Antibody mutations against a Xylaria bambusicola protein

The target is the NACHT-NTPase and P-loop NTPases N-terminal domain-containing protein of Xylaria bambusicola.

Target sequence: MEGFAALGVVVNVAQVLEYGFKLLQKSGNLRDVGVLDPDLDNDARRVRTLAASLSTQALPTSHEGLQNLALQCVEVSAELIEELDALRVTDPKSKRQRVMAIWKSERRKKHIDTLEKRLNSYKTQLNLHLSSLSR

Starting antibody Fv, numbered sequentially along each chain: VH: QVQLQQSGAELVKPGASVKLSCKASGYFDGFRPFNWVRQRPEQGLEWIGWIQPVYDARQYNEKFKGKATLTTDTSSSTAYMQLSRLTSEDSAVYFCARYEGDSRLAYWGQGTLVTVSA VL: DIVMTQSPATLSVTPGDRVSLSCRASQSISVFVHWYQQKSHESPRLLIKYASYLLSGIPSRFSGSGSGSDFTLSINSVEPEDVGVYYCQNGNELPITFGAGTKLELK

The predicted pose of the binder on its target:
Amino acid sequence: MEGFAALGVVVNVAQVLEYGFKLLQKSGNLRDVGVLDPDLDNDARRVRTLAASLSTQALPTSHEGLQNLALQCVEVSAELIEELDALRVTDPKSKRQRVMAIWKSERRKKHIDTLEKRLNSYKTQLNLHLSSLSR
Amino acid sequence: QVQLQQSGAELVKPGASVKLSCKASGYFDGFRPFNWVRQRPEQGLEWIGWIQPVYDARQYNEKFKGKATLTTDTSSSTAYMQLSRLTSEDSAVYFCARYEGDSRLAYWGQGTLVTVSA
Amino acid sequence: DIVMTQSPATLSVTPGDRVSLSCRASQSISVFVHWYQQKSHESPRLLIKYASYLLSGIPSRFSGSGSGSDFTLSINSVEPEDVGVYYCQNGNELPITFGAGTKLELK
């Protein structure tokens, strides 16, 4: 029963990671600072909620690493939502904001790359945990 | 890690304005907003608003629109809050805090006491 | 705005007591609640993130629980240094809102 419950969480964490990568790719492709895709914000909040529910599932202590991994997914989603919230409140008609657009675009891409590196680390941790279960 | 150093206490008259500062030391990531929180005597914590340096984005609690104005100087890693048209109701300690997603305020400055007295 | 309601307002304790502090959100916020401790003349300190996860360096006598709209901070054996005010905070959405606080004091 422990292995069956843990495998279910592994599958669900894997799905959250895949959706997280897709969200980051969409976020890195944003063209205008003041124009947001509301579907992107809703998707990010959905990922956060799903990962939070996984982080609270009761598992045997031997699988504490899976709950920590789900929490780390919540944290990445939260960072992305924070950046999307900042983009939403930016005034796109401001001359100052437009002059900074190129600089902001490069800073955003670097930030998204950092978040992607974190998700890759979590994917590696998940694969190690999955290998442990298959034995 | 990051430390937040706030400017010193202010004693001012009603109707005046003050500008408070909050300097981040250590590694500074401009994507992490500065938040401002008010604590009036013997009262709880009230969120004033945040400013995100990279996007120069601001969001205010409705209670503080028109009272507080948030700015930053990215080159010095400093956030500022100007409080205008001060009254005795504005006498409080004002904290800055670093936002870390999901509204987590993980790092706090020491607070700045503002006293508004005739 | 999400209203966070804390009870009791004041809790008088003896060292060694087990205590629980209640926080209720006006709507479901899943696990997106954070807890802060503020000692006299100090800045607030983040104790617990996401309802139940202790920050590094926080004594293990502290714990948090709950999801949805009802949350609890527990101290399983109060120490004199735990005197202060404890705030819960909505972490689900803006605006950031805090409970009114629970003051923990010694008898």

All structures and binding outcomes here are computed predictions, not measurements.

1. Does the antibody lose affinity with heavy F to Q at position 31, Y to L at 55 and A to K at 57? Prediction: yes, affinity drops, and the starting design remains the current lead. Heavy F31 rests against target E83, R107, R108 and H111. Heavy Y55 hydrogen-bonds to target E83 and packs against L87, while heavy A57 touches target A86. The variant has no reliable pose, so losing the aromatic rings is only a plausible cause.

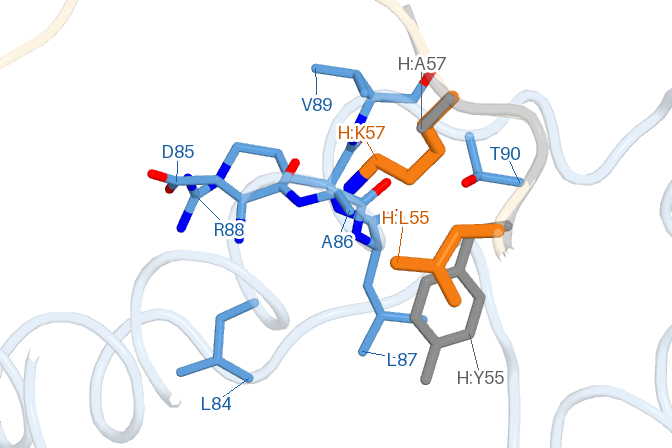
Heavy Y55L and A57K overlaid on the earlier pose near target A86 and L87, with old side chains gray, new ones orange and target residues blue. The close-ups each come from a single predicted structure, whose polar contacts are dashed; some don't hold up in repeat predictions, and the text doesn't count them.

2. How does heavy Y to L at position 99 affect recognition? Prediction: recognition suffers badly, and the mutation is dropped. This CDR-H3 tyrosine lies against target E82, and with leucine no convincing complex forms. The broad ring probably supplies a fit that a shorter, branched side chain cannot.

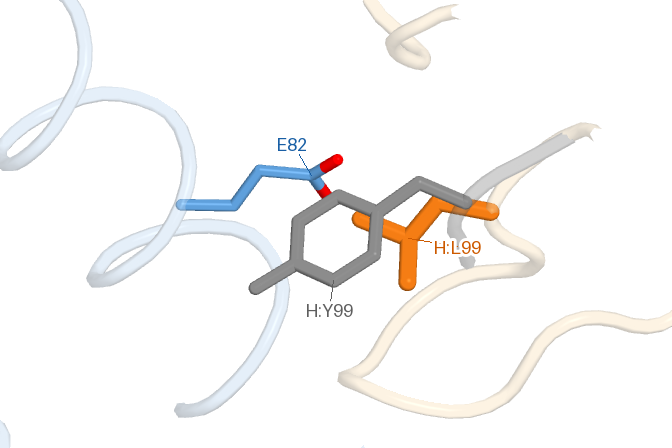
Heavy Y99L overlaid on the earlier pose beside target E82.

3. Would binding be better or worse after heavy G to P at position 30, light S to F at 30 and light N to D at 92? Prediction: better, and this variant becomes the current lead. Light F30 packs on target A52 and S53, where serine made no lasting contact. Light D92 turns a hydrogen bond with target R48 into a salt bridge. Heavy position 30 has no stable contact either way. Added packing and charge pairing may both help.

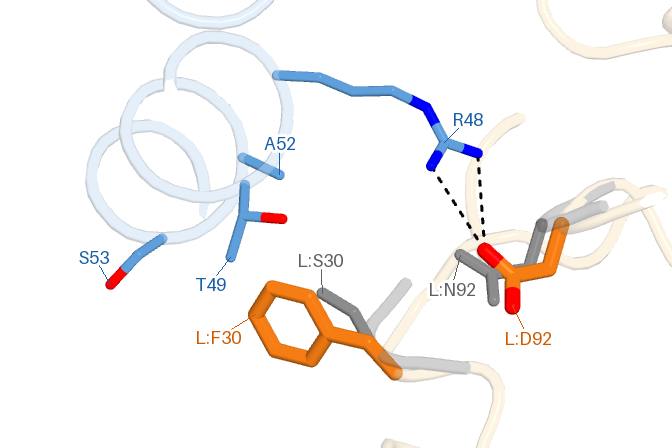
Light S30F and N92D with target R48, T49, A52 and S53.

4. Are heavy R to K at position 32, D to N at 102 and S to Y at 103 likely to harm binding? Prediction: no, they are likely beneficial, and all are carried forward. Heavy K32 keeps the salt bridge to target E79 and adds E82, without arginine's close approach to the like-charged target R118. Heavy N102 trades a salt bridge with target R48 for a hydrogen bond. Heavy Y103 hydrogen-bonds to target R45 and D85, which serine did not reach. Together these gains seem to outweigh some packing lost by heavy F31 and W50.

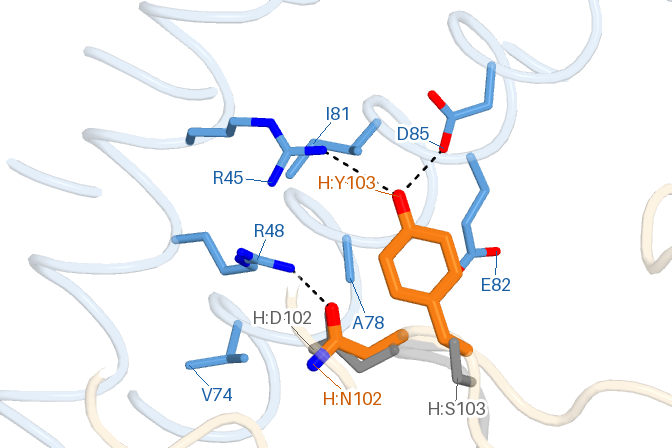
Heavy D102N and S103Y with target R45, R48, A78 and D85.

5. Is affinity lost with heavy K to Q at position 32, heavy V to A at 54 and light F to L at 30? Prediction: yes, it falls, so the current lead stays. Neutral heavy Q32 gives up the salt bridges to target E79 and E82. Heavy A54 makes a backbone hydrogen bond to target R107 in place of valine's packing. Light L30 keeps target T49 but loses A52 and S53. Lost charge and lost bulk could each contribute.

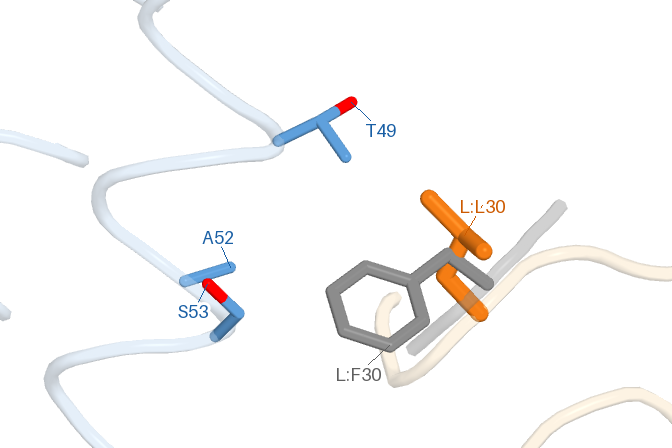
Light F30L beside target T49, A52 and S53.

6. What happens to recognition with heavy Y to L at position 103, light V to L at 31 and light F to G at 32? Prediction: it suffers greatly, and none is kept. Leucine lacks the hydroxyl that heavy Y103 offers target R45 and D85, and glycine removes the light F32 ring from target R48 and A52. Light V31 only grazes target A52. Without a dependable pose, the mutations cannot be judged separately.

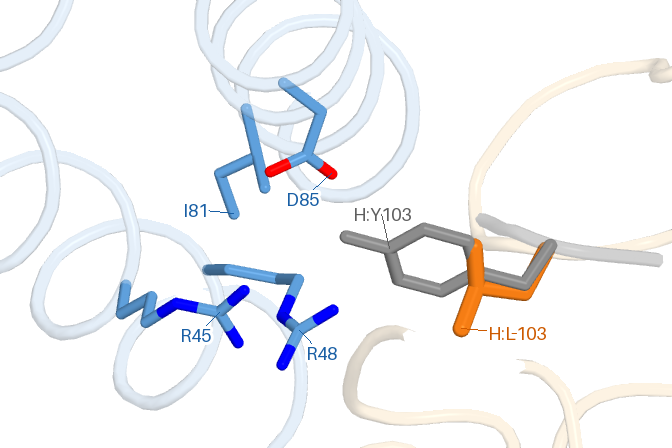
Heavy Y103L overlaid on the earlier pose near target R45 and D85.

7. Would the antibody bind better or worse with heavy R to Q at position 58, light F to D at 32 and light Y to F at 50? Prediction: much worse, with no settled pose, and the current lead stands. Heavy R58 has no regular target contact. Aspartate at light 32 could in principle pair with target R48, but it sacrifices the ring. Phenylalanine at light 50 cannot make tyrosine's hydrogen bond to target E75. Either loss may matter.

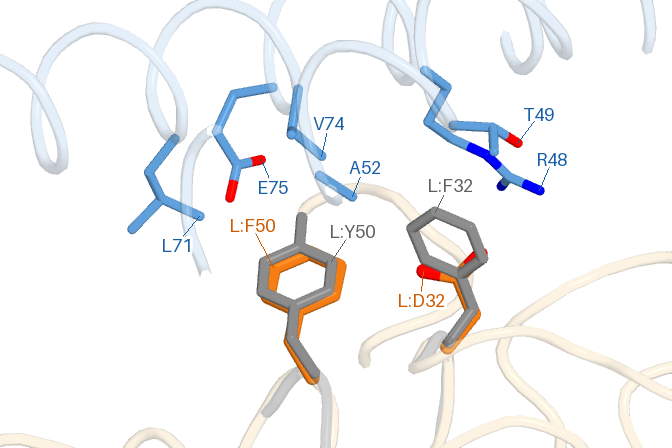
Light F32D and Y50F overlaid on the earlier pose near target R48, A52 and E75.

8. Is light F to Q at position 32, on its own, likely to be harmful? Prediction: yes, very harmful, and phenylalanine stays. Its packing on target R48 and A52 gives way to no credible complex. Together with the glycine and aspartate variants, this suggests a need for a large nonpolar face against the arginine's stalk and the alanine.

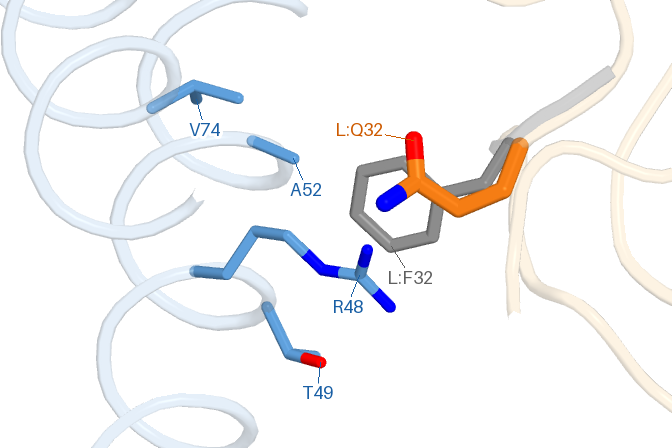
Light F32Q overlaid on the earlier pose beside target R48 and A52.

9. Does affinity fall with heavy Q to M at position 52, Y to L at 55 and R to N at 104? Prediction: yes, steeply, and the variant is set aside. In the current lead, heavy Q52 touches target A86, heavy Y55 hydrogen-bonds to target E83 and packs on L87 and R108, and heavy R104 pairs with target E75. No trustworthy pose emerges, perhaps because both the hydroxyl and the charge are gone.

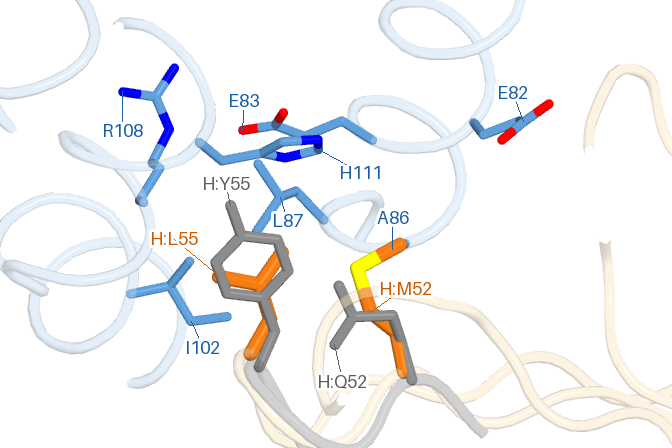
Heavy Y55L and Q52M overlaid on the earlier pose near target E83, A86, L87 and R108.

10. How is recognition affected by light V to I at position 31? Prediction: it improves, giving a new current lead. Valine only brushes target A52, whereas isoleucine packs on A52 and T56, its extra carbon apparently filling a gap beside the helix. Heavy V54, Y55 and Q59 also gain backbone-mediated hydrogen bonds to target R107, R98 and R88, respectively, hinting that the whole antibody settles a little differently.

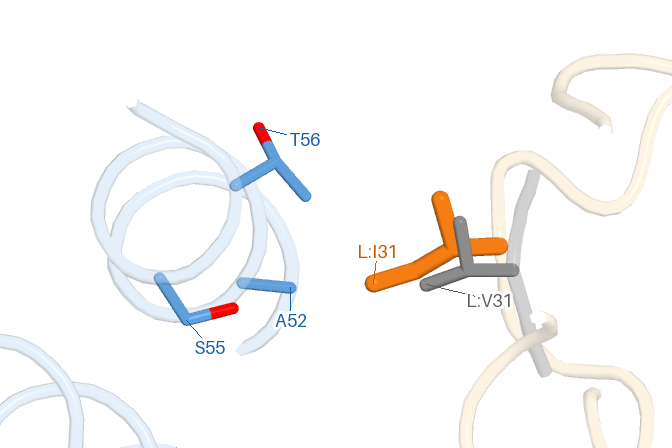
Light V31I with target A52, S55 and T56.

11. Is binding better or worse after heavy Y to N at position 55, heavy G to S at 101 and light F to L at 30? Prediction: far worse, so the current lead is unchanged. Heavy N55 shifts to target K104, abandoning tyrosine's contacts with target E83, L87, R98, I102 and R108. Light L30 again loses target A52 and S53. Heavy S101 adds a hydrogen bond to target E75, which glycine scarcely touched, but this apparently cannot make up for the missing rings.

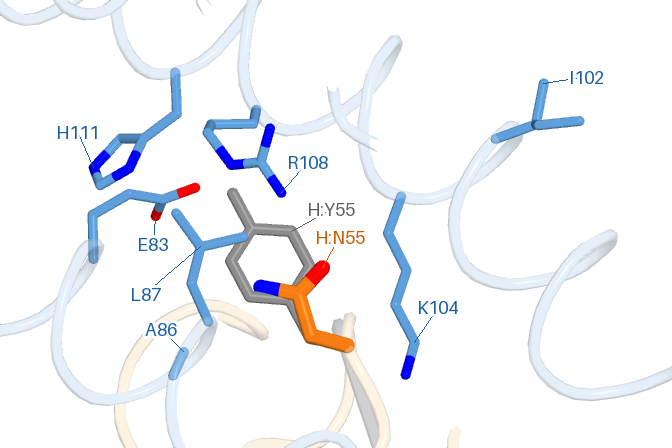
Heavy Y55N with target E83, L87, I102, K104 and R108.

12. Are heavy F to L at position 31, heavy D to S at 56 and light D to N at 92 likely to hurt binding? Prediction: yes, severely, and all are discarded. Heavy L31 still packs on target H111. Heavy S56, however, loses aspartate's salt bridge to target R98, and light N92 reduces the one with target R48 to a hydrogen bond. Removing acids that face arginines is a likely explanation.

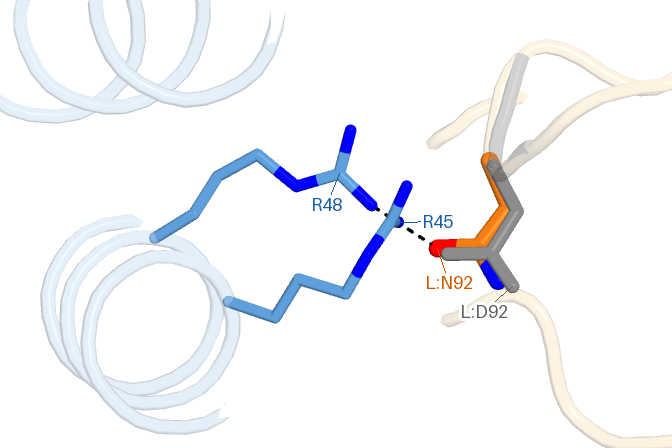
Light D92N with target R45 and R48.

13. Does the antibody lose affinity with heavy V to F at position 54, heavy E to A at 100 and light E to K at 93? Prediction: no, affinity is about the same, and the current lead is retained. Heavy F54 extends its packing from target R107 to I102 and R108 but loses the backbone hydrogen bond to R107, possibly an even trade. Heavy 100 and light 93 only skim target E75 and R45, before and after.

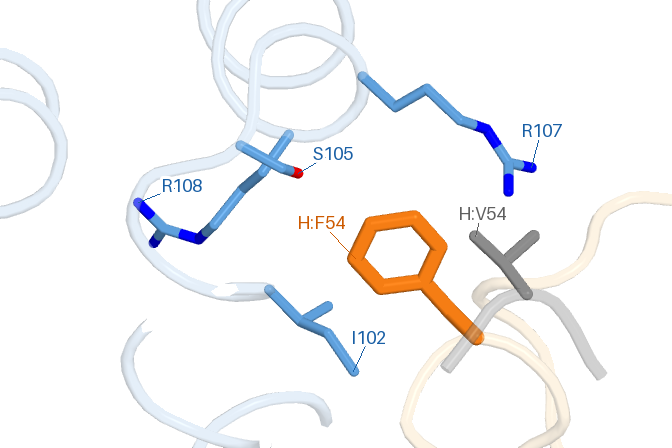
Heavy V54F with target I102, R107 and R108.

14. What becomes of recognition with heavy Q to L at position 52, heavy D to P at 56 and light D to I at 92? Prediction: it suffers heavily, and the mutations are not adopted. Heavy Q52 now hardly meets target A86, but the aspartates pair with target R98 and R48. The variant finds no clear pose. Lost charge is again a suspect, and proline may also distort CDR-H2.

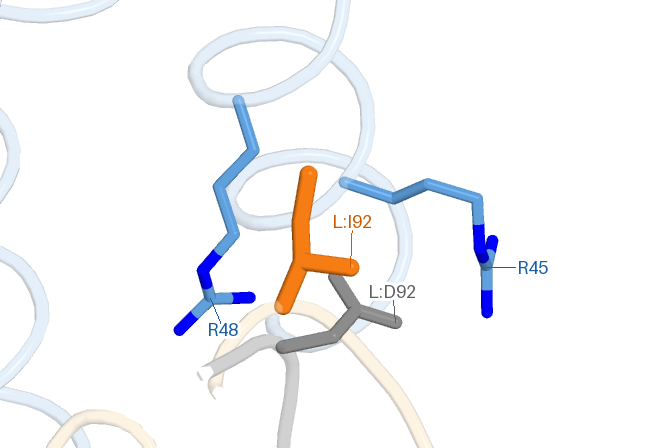
Light D92I overlaid on the earlier pose beside target R45 and R48.

The best design is that of trial 10, predicted to bind far better than the start. It carries heavy P30, K32, N102 and Y103, and light F30, I31 and D92.

Final sequence: VH: QVQLQQSGAELVKPGASVKLSCKASGYFDPFKPFNWVRQRPEQGLEWIGWIQPVYDARQYNEKFKGKATLTTDTSSSTAYMQLSRLTSEDSAVYFCARYEGNYRLAYWGQGTLVTVSA VL: DIVMTQSPATLSVTPGDRVSLSCRASQSIFIFVHWYQQKSHESPRLLIKYASYLLSGIPSRFSGSGSGSDFTLSINSVEPEDVGVYYCQNGDELPITFGAGTKLELK

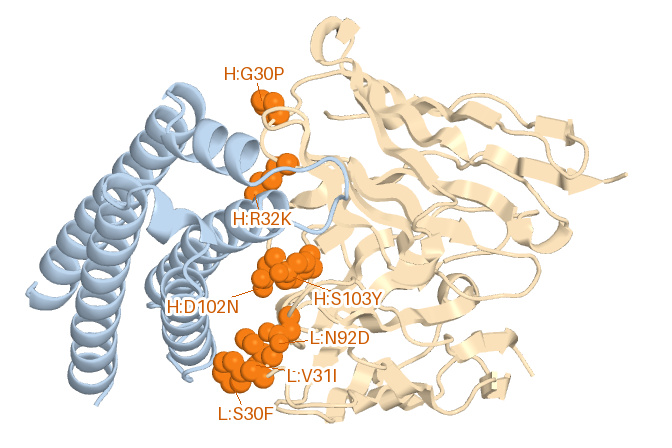
The final complex, with the target pale blue, the antibody pale orange and side chains that differ from the start as orange spheres.

What does this target want? The predictions favor nonpolar bulk along its helix from R48 to T56, supplied by light F30, I31 and F32. They favor tyrosines on its acidic face: light Y50 at target E75, heavy Y99 at E82, heavy Y55 at E83 and heavy Y103 at D85. They also favor opposite charges, with light D92 and heavy D56 facing target R48 and R98, and heavy K32 and R104 facing target E79, E82 and E75.

The evidence is firmest for heavy Y99, light I31 and light F32, each tested alone; the rest comes from grouped mutations. Heavy 54, heavy 100 and light 93 appear more tolerant. The predictions argue against swapping these aromatic rings for smaller side chains or neutralizing these paired charges.